Client: The target is a GAF domain-containing protein from Actinomycetes.

Target sequence: MTTHPALRAALLDEELRVALARLGERVVGIERVGSMIRLPMASPDGGRVFLQLDGTGFDAEPFGLSVTEEDGAAAALERWPSGLAHSVHPVLGRPFACIRGCAEYYVHPSHLQEQWDTVRNTLRLAELLDHALRKAGRP

Starting nanobody, numbered sequentially: EVQLVESGGGLVQTGGSLRLSCTASGSISNFRFMGWYRQVPGTQYELVAGIVGGGSTLYEDSVKGRFTISRDNAKNTLYLQMNSLKPEDTGMYYCAGLLYGSVPASWGQGTQVTVSS

Modelled complex:
């Protein structure tokens, strides 16, 4: 069952409010655009990319997590912030970060026995951002 | 809701072969991933072999060259051909399938494989 768009927008705005309150300066520039939460980050080559959390199905489904260019195009693995990308996902065929609570985690063959519902209420936007920022070396 | 039923397990001597089957109640072309997992009781599930919807295969290092995963879309069946079996291959073998989307994977009830010395 799909959440109504207006309810989804309100839910995502509340998640963003909590994340801003808890993470402060670590998420400068974070914004919601539609169902996407986008955080500007530095690429290893010195340019700018965006950590994107896809909340299209949230919170009936977990956030997706990826890195995009300014225009929303998928960023190549080497453009991802250092330490964030795990590899190319064996099922999805694209770069991913292996973060418990994100959609990509639960479709990975190594994690099929795990269920997102067990962490649905504890690994929310703020926790996912905190984990991703730590992986990227941004305490 | 798609159901998965495993068969083909049994007792076999070291060096022997078994072929496991996993029959789905619906079309297996709807799975973005299907795989075989094994568990010794009290441990986590270990991926043995998998096949992605596009045909790419994955194998645990310890079974490469000995096990072959395959599927027959017309019969809605996933197979695991297990050759050169060793005592350490003993365990309950489960079939799992992941449909497109974020729903939990479907799991079978398992079939026991026992390899005697």
């Amino acid at each position: 069952m799909t959440t109504h768009p207006a309810l989804r927008a309100a839910l995502l705005d509340e998640e963003l409010r909590v994340a801003l309150a808890r993470l402060g300066e670590r998420v400068v520039g974070i914004e919601r655009v539609g169902s996407m939460i986008r955080l500007p980050m530095a690429s290893p080559d010195g340019g700018r990319v965006f950590l994107q959390l896809d909340g299209t199905g949230f919170d009936a489904e977990p956030f997706g997590l990826s890195v995009t260019e300014e225009d929303g195009a998928a960023a190549a693995l080497e453009r991802w912030p250092s330490g964030l990308a795990h590899s190319v996902h064996p099922v999805l065929g694209r770069p991913f970060a292996c973060i418990r609570g994100c959609a990509e985690y639960y479709v990975h063959p190594s994690h099929l026995q795990e269920q997102w519902d067990t962490v649905r209420n504890t690994l929310r936007l703020a926790e996912l951002l905190d984990h991703a920022l730590r992986k990227a070396g941004r305490p | 809701e798609v159901q998965l039923v495993e068969s083909g397990g049994g007792l076999v001597q070291t060096g022997g072969s078994l072929r496991l089957s996993c029959t789905a109640s619906g079309s297996i072309s709807n799975f973005r991933f299907m795989g075989w997992y094994r568990q010794v009781p009290g441990t986590q599930y270990e991926l043995v072999a998998g096949i992605v919807g596009g045909g790419s295969t994955l194998y645990e290092d310890s079974v490469k060259g000995r096990f072959t995963i395959s599927r027959d879309n017309a019969k809605n069946t996933l197979y695991l051909q297990m050759n050169s079996l060793k005592p350490e291959d003993t365990g309950m073998y489960y079939c799992a399938g992941l449909l497109y989307g974020s729903v939990p994977a479907s799991w079978g009830q398992g079939t026991q494989v026992t390899v005697s010395s």

Consultant: Every structure and binding outcome here is computed rather than measured.

Client: Do the binder replacements Leu58→Arg, Leu98→Trp, Gly101→Ala and Ser102→Arg weaken binding?

Consultant: Yes, the prediction is far weaker binding, so the starting design remains the running best. There, Leu58 in CDR2 rests on the target's Pro90 and Leu98 in CDR3 on its Val107, while positions 101 and 102 make no lasting contact. The variant cannot be placed reliably. Added charge or bulk may spoil those nonpolar contacts, but no single replacement can be blamed.

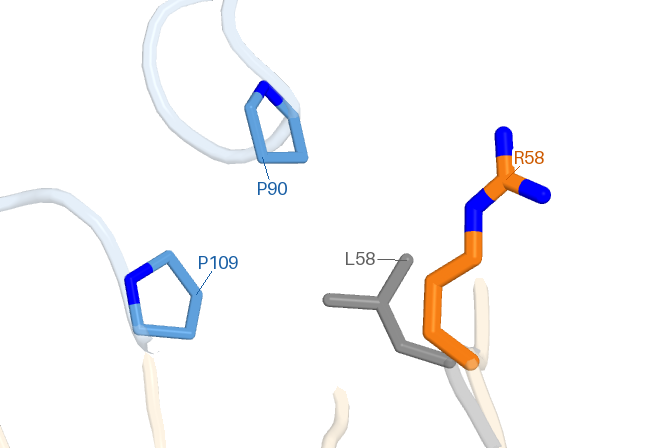
Leu58→Arg near target Pro90 and Pro109, with the variant laid onto the earlier pose, the old side chain gray, the new one orange and target residues blue. Only one of the repeated predictions is pictured each time, with dashes for its possible hydrogen bonds; the description keeps to bonds found in a majority of the models.

Client: What is predicted for complex formation with Arg32→Ile, Gly101→Ser, Ser102→Arg and Pro104→Ser?

Consultant: It is predicted to be favoured, and this variant becomes the running best. Ile32 in CDR1 lies against the target's Val91 as arginine did, plausibly a better nonpolar match. Ser101 and Arg102 now graze the target's Glu61, Arg102 also brushes its Val107, and Ser104 stays clear. The binder's Val103 gains packing on target Pro62 and Ala103, although Leu58 loosens from Pro90. The credit belongs to the set.

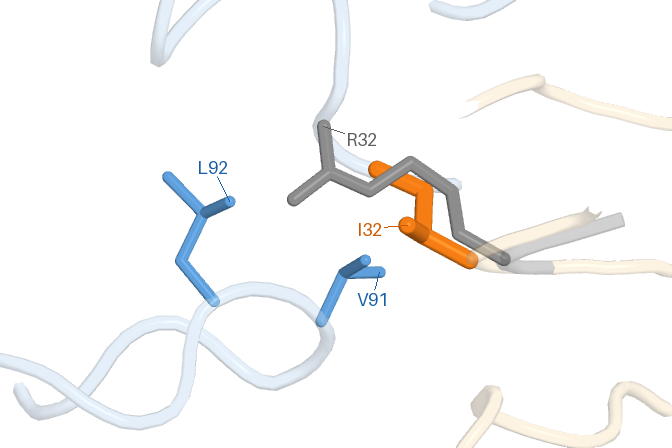
Arg32→Ile beside target Val91 and Leu92.

Client: Tell me whether Ile32→Thr with Val103→Thr leaves binding better or worse.

Consultant: Neither; predicted binding is about equal, and the running best stays. Threonine resembles valine in shape but carries a hydroxyl, so Thr103 in CDR3 keeps the packing on target Pro62, Ala103 and Val107 while adding a hydrogen bond to Glu61. The binder's Thr32, however, only skims Val91. A gain and a loss may be cancelling.

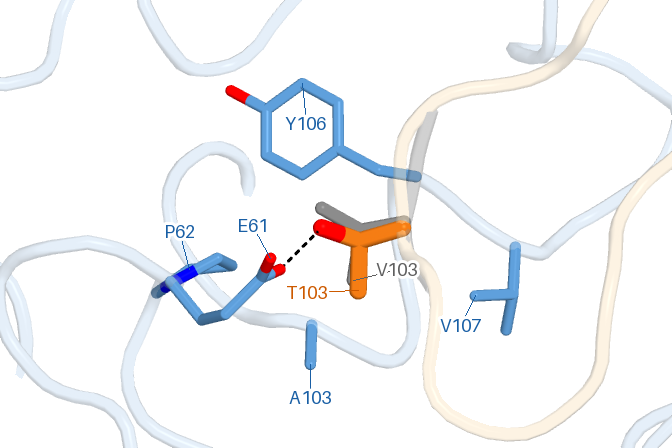
Val103→Thr among target Glu61, Pro62, Ala103, Tyr106 and Val107.

Client: Does Leu58→Ile with Ala96→Pro hurt binding?

Consultant: Yes, it is predicted to hurt, and both are dropped. Leu58 grazes target Pro90 and Pro109, whereas Ile58 grazes only Pro90. Pro96, at the base of CDR3, presses more closely than alanine on the target's Leu112, which Leu98 now reaches too. Yet the binder's Val103 loses target Ala103. Proline's restricted backbone may shift the loop, offsetting the added packing.

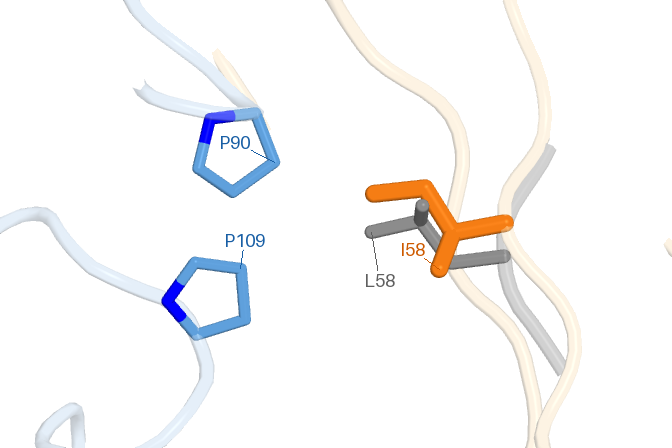
Leu58→Ile beside target Pro90 and Pro109.

Client: Following Ser101→Asn and Val103→Thr, how does the binder compare with the running best?

Consultant: It is predicted to bind better, and both carry forward. Thr103 again hydrogen-bonds to target Glu61 while keeping valine's packing, this time with Ile32 in place. Asn101 gives up serine's faint touch on Glu61. Threonine's fit to this partly acidic, partly nonpolar site is the visible gain, though asparagine could contribute through loop shape.

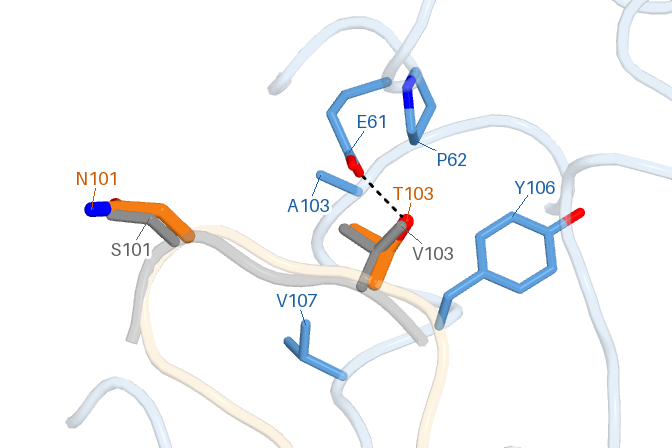
Val103→Thr and Ser101→Asn with target Glu61, Pro62, Ala103, Tyr106 and Val107.

Client: How do Leu98→Lys and Asn101→Ser affect recognition of the target?

Consultant: Predicted recognition suffers, so neither is kept. Lys98 retains leucine's contact with target Val107 and adds Leu112, the binder's Ile32 reaches Val107, and Ser101 brushes Glu61. But Thr103 loses both its hydrogen bond to Glu61 and its packing on target Ala103. A charge among nonpolar side chains may be costly and may unsettle the loop.

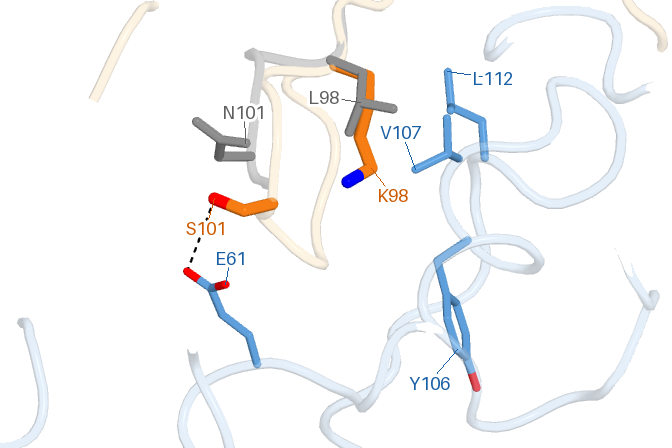
Leu98→Lys and Asn101→Ser with target Glu61, Tyr106, Val107 and Leu112.

Client: Does Leu58→Lys with Thr103→Pro weaken binding?

Consultant: Yes, greatly, according to the prediction, and the running best stands. Lys58 lets go of the target's Pro90. Pro103, lacking both a hydroxyl and a backbone NH, loses the hydrogen bond to Glu61 and the packing on target Ala103 and Val107, keeping only Pro62. The binder's Val52 also leaves Val91, so both CDR2 and CDR3 give up contacts.

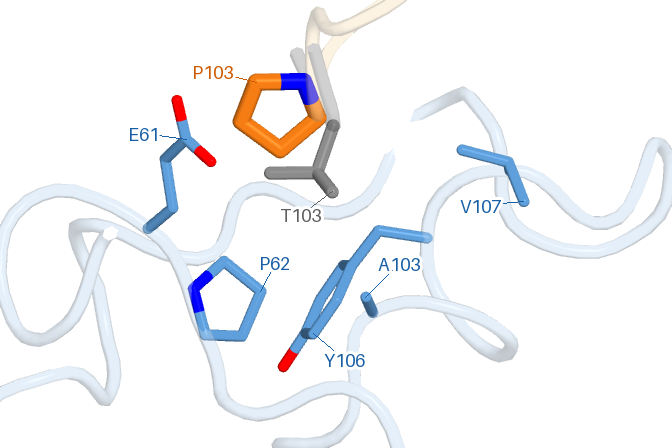
Thr103→Pro among target Glu61, Pro62, Ala103, Tyr106 and Val107.

Client: What should I expect for complex formation with Ile32→Ser and Leu98→Gly?

Consultant: It is predicted to be strongly disfavoured, and the variant is set aside. Ile32 and Leu98 cover the target's Val91 and Val107 respectively. Serine offers little nonpolar surface and glycine has no side chain, so both valines probably lose cover. No dependable bound arrangement emerges to confirm this.

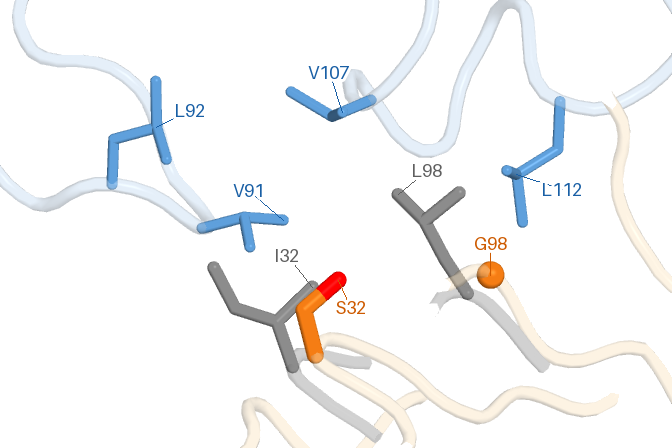
Ile32→Ser and Leu98→Gly with target Val91, Leu92, Val107 and Leu112.

Client: Is binding better or worse with Ile32→Tyr and Ala105→Asn?

Consultant: Far worse in the prediction, so the running best is unchanged. Ile32 sits on target Val91, and Ala105 in CDR3 on target Leu112. Tyrosine's ring could crowd the first site, or asparagine could be too large and polar for the second. The variant's position is too uncertain to distinguish these possibilities.

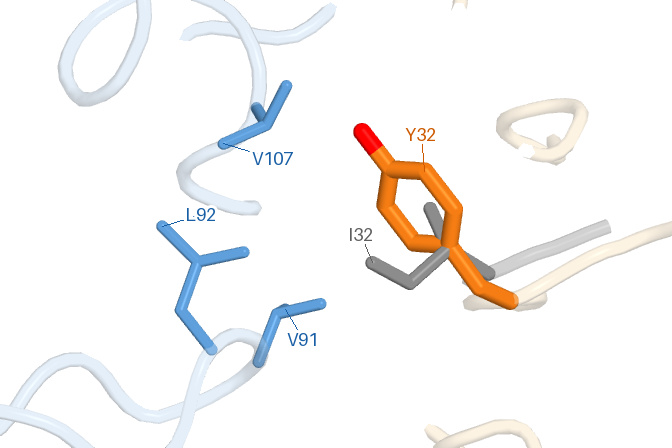
Ile32→Tyr beside target Val91, Leu92 and Val107.

Client: Do Phe33→Asn and Arg102→Lys hurt binding?

Consultant: Yes, they are predicted to hurt badly and are discarded. Phe33 in CDR1 spans the target's Val91, Pro109 and Leu112, a nonpolar surface that a small amide is unlikely to cover. Arg102 only brushes target Glu61 and Val107, and lysine keeps its charge. Losing the ring is the likelier cause, though it is not isolated and the variant has no trustworthy placement.

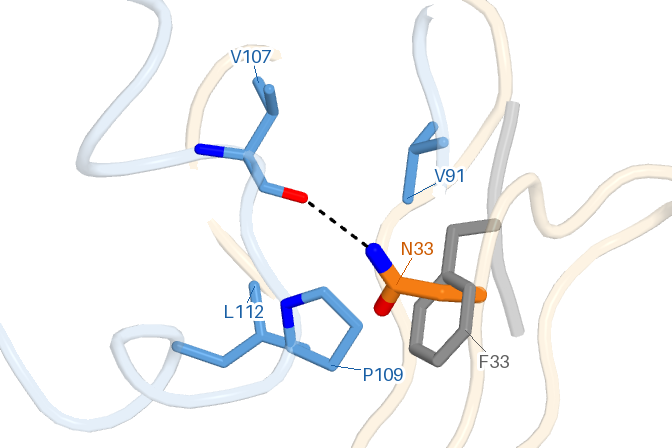
Phe33→Asn with target Val91, Val107, Pro109 and Leu112.

Client: After Asn101→His and Arg102→Ser, how does binding compare?

Consultant: It is predicted to be comparable, and the running best stays. His101 gains a light touch on target Glu61, while Ser102 loses arginine's and still grazes Val107. These positions appear peripheral. Thr103 also loses its hydrogen bond to Glu61 without an evident penalty, so that bond alone does not seem to decide the outcome.

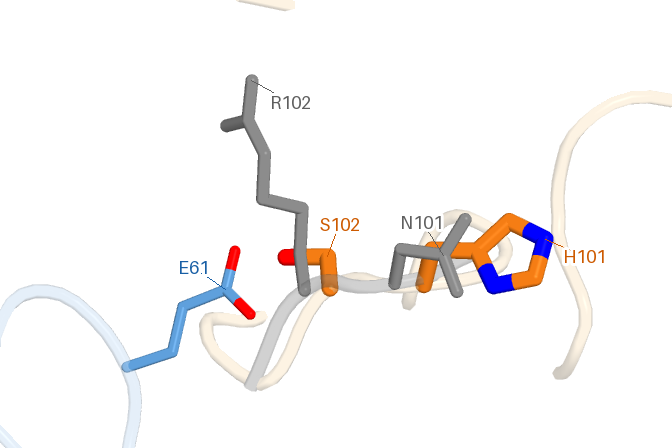
Arg102→Ser and Asn101→His near target Glu61.

Client: Could you explain the effect of Ile32→Gln and Leu98→Ile on recognition?

Consultant: Predicted recognition improves, making this the running best. Ile98 packs on both target Val107 and Leu112, where leucine held only Val107. It spans the same pair as lysine did, but without a charge. Gln32 trades close packing on Val91 for light contact with target Val91, Leu92 and Val107. The wider nonpolar contact at 98 is a plausible reason, although the replacements come together.

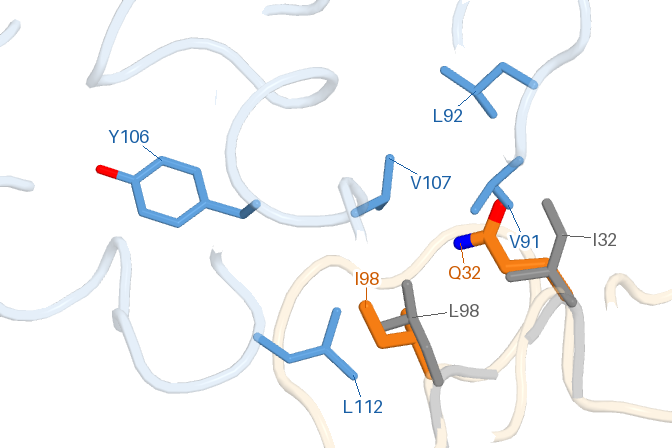
Leu98→Ile and Ile32→Gln with target Val91, Leu92, Tyr106, Val107 and Leu112.

Client: Do Gln32→Arg, Ile98→Leu, Arg102→Ser and Thr103→Val weaken binding?

Consultant: Yes, weaker binding is predicted, and these returns to starting residues are not kept. Arg32 regains packing on target Val91, but Leu98 loses Leu112, and Ser102 loses faint contacts with Met1 and Glu61. In the running best, Thr103 makes two hydrogen bonds to the target's Glu61, one involving backbone. Val103 makes neither, though it packs on target Pro62, Ala103 and Val107. The losses at 98 and 103 probably matter most.

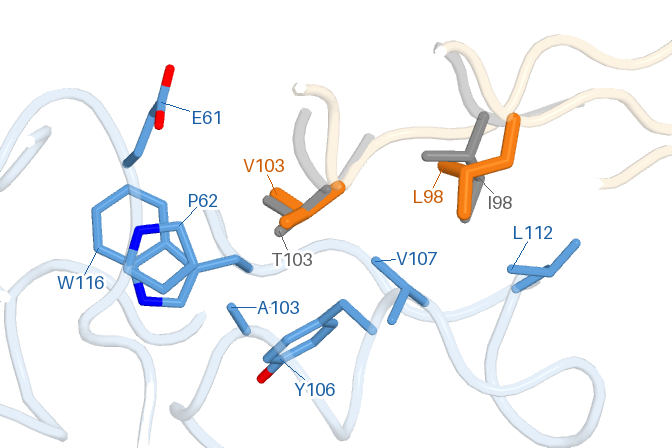
Thr103→Val and Ile98→Leu with target Glu61, Pro62, Ala103, Tyr106, Val107, Leu112 and Trp116.

Client: What is the outlook for complex formation with Ile98→Leu and Thr103→Asn?

Consultant: It is predicted to be disfavoured, so Ile98 and Thr103 stay. Leu98 again misses the target's Leu112. Asn103 keeps Pro62 but loses target Ala103 and the hydrogen bonds to Glu61, and closer packing of Gln32 on Val91 does not compensate. Polarity alone seems insufficient at 103; threonine's compact, branched shape probably matters too.

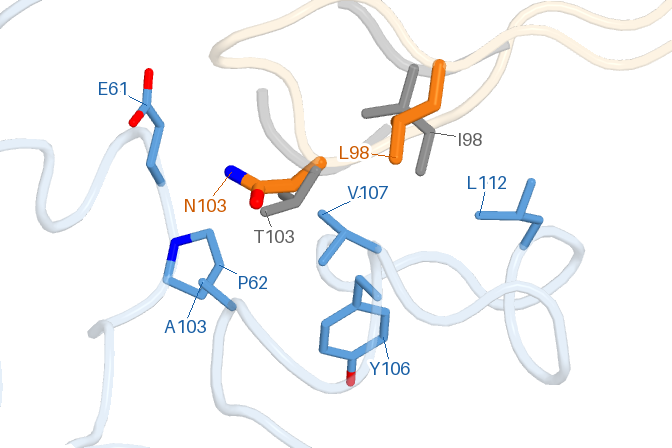
Thr103→Asn and Ile98→Leu with target Glu61, Pro62, Ala103, Tyr106, Val107 and Leu112.

Client: Do Leu58→Thr and Arg102→Ile leave binding better or worse?

Consultant: Worse, by prediction, and neither is adopted. The shorter Thr58 no longer holds the target's Pro90. Ile102 still grazes target Glu61 and Val107, but loses Met1 and carries no charge to complement the glutamate. Since an earlier variant tolerates losing Arg102, the missing leucine contact is the stronger suspect.

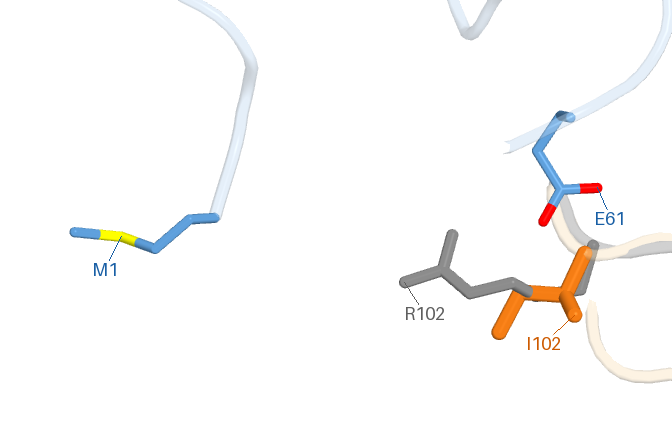
Arg102→Ile near target Met1 and Glu61.

Client: Which design is best overall, and what does this target want?

Consultant: The best carries Arg32→Gln, Leu98→Ile, Gly101→Asn, Ser102→Arg, Val103→Thr and Pro104→Ser. It is predicted to bind far better than the start, with a confidently modelled interface.

Final sequence: EVQLVESGGGLVQTGGSLRLSCTASGSISNFQFMGWYRQVPGTQYELVAGIVGGGSTLYEDSVKGRFTISRDNAKNTLYLQMNSLKPEDTGMYYCAGILYNRTSASWGQGTQVTVSS

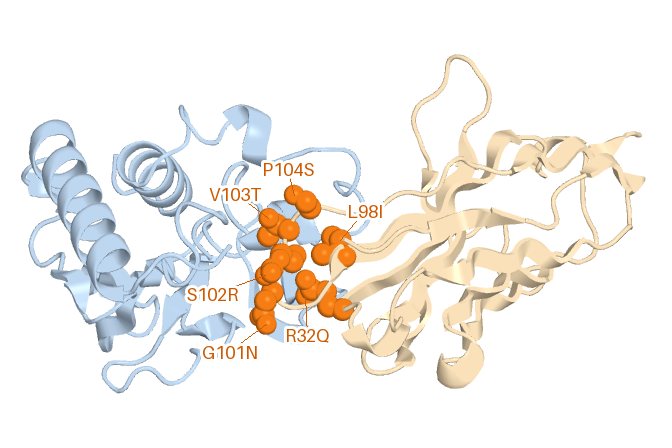
The whole final complex, with the target pale blue, the binder pale orange and side chains that differ from the start as orange spheres.

Consultant: The predictions favour nonpolar cover for the target's Pro90, Val91, Val107, Pro109 and Leu112. The binder supplies it with aromatic Phe33, aliphatic Val52, Leu58 and Ile98, and small Ala105. Its framework aromatics also take part, though no variant replaces them: Tyr37 hydrogen-bonds to the backbone of target Pro109 and packs on Leu112, Tyr45 lies against Gln113, and Trp107 meets both Leu112 and Gln113.

At binder position 103, they favour threonine, which can hydrogen-bond to target Glu61 while packing on Pro62 and Ala103. Positions 101 and 102 look more tolerant, and 32 accepts isoleucine or glutamine.

They lean against replacing Leu58, putting charge, a large ring or glycine at 98, proline at 96 or 103, asparagine at 33, 103 or 105, and serine or tyrosine at 32. Each of these appears alongside other replacements, so the warnings are inferences.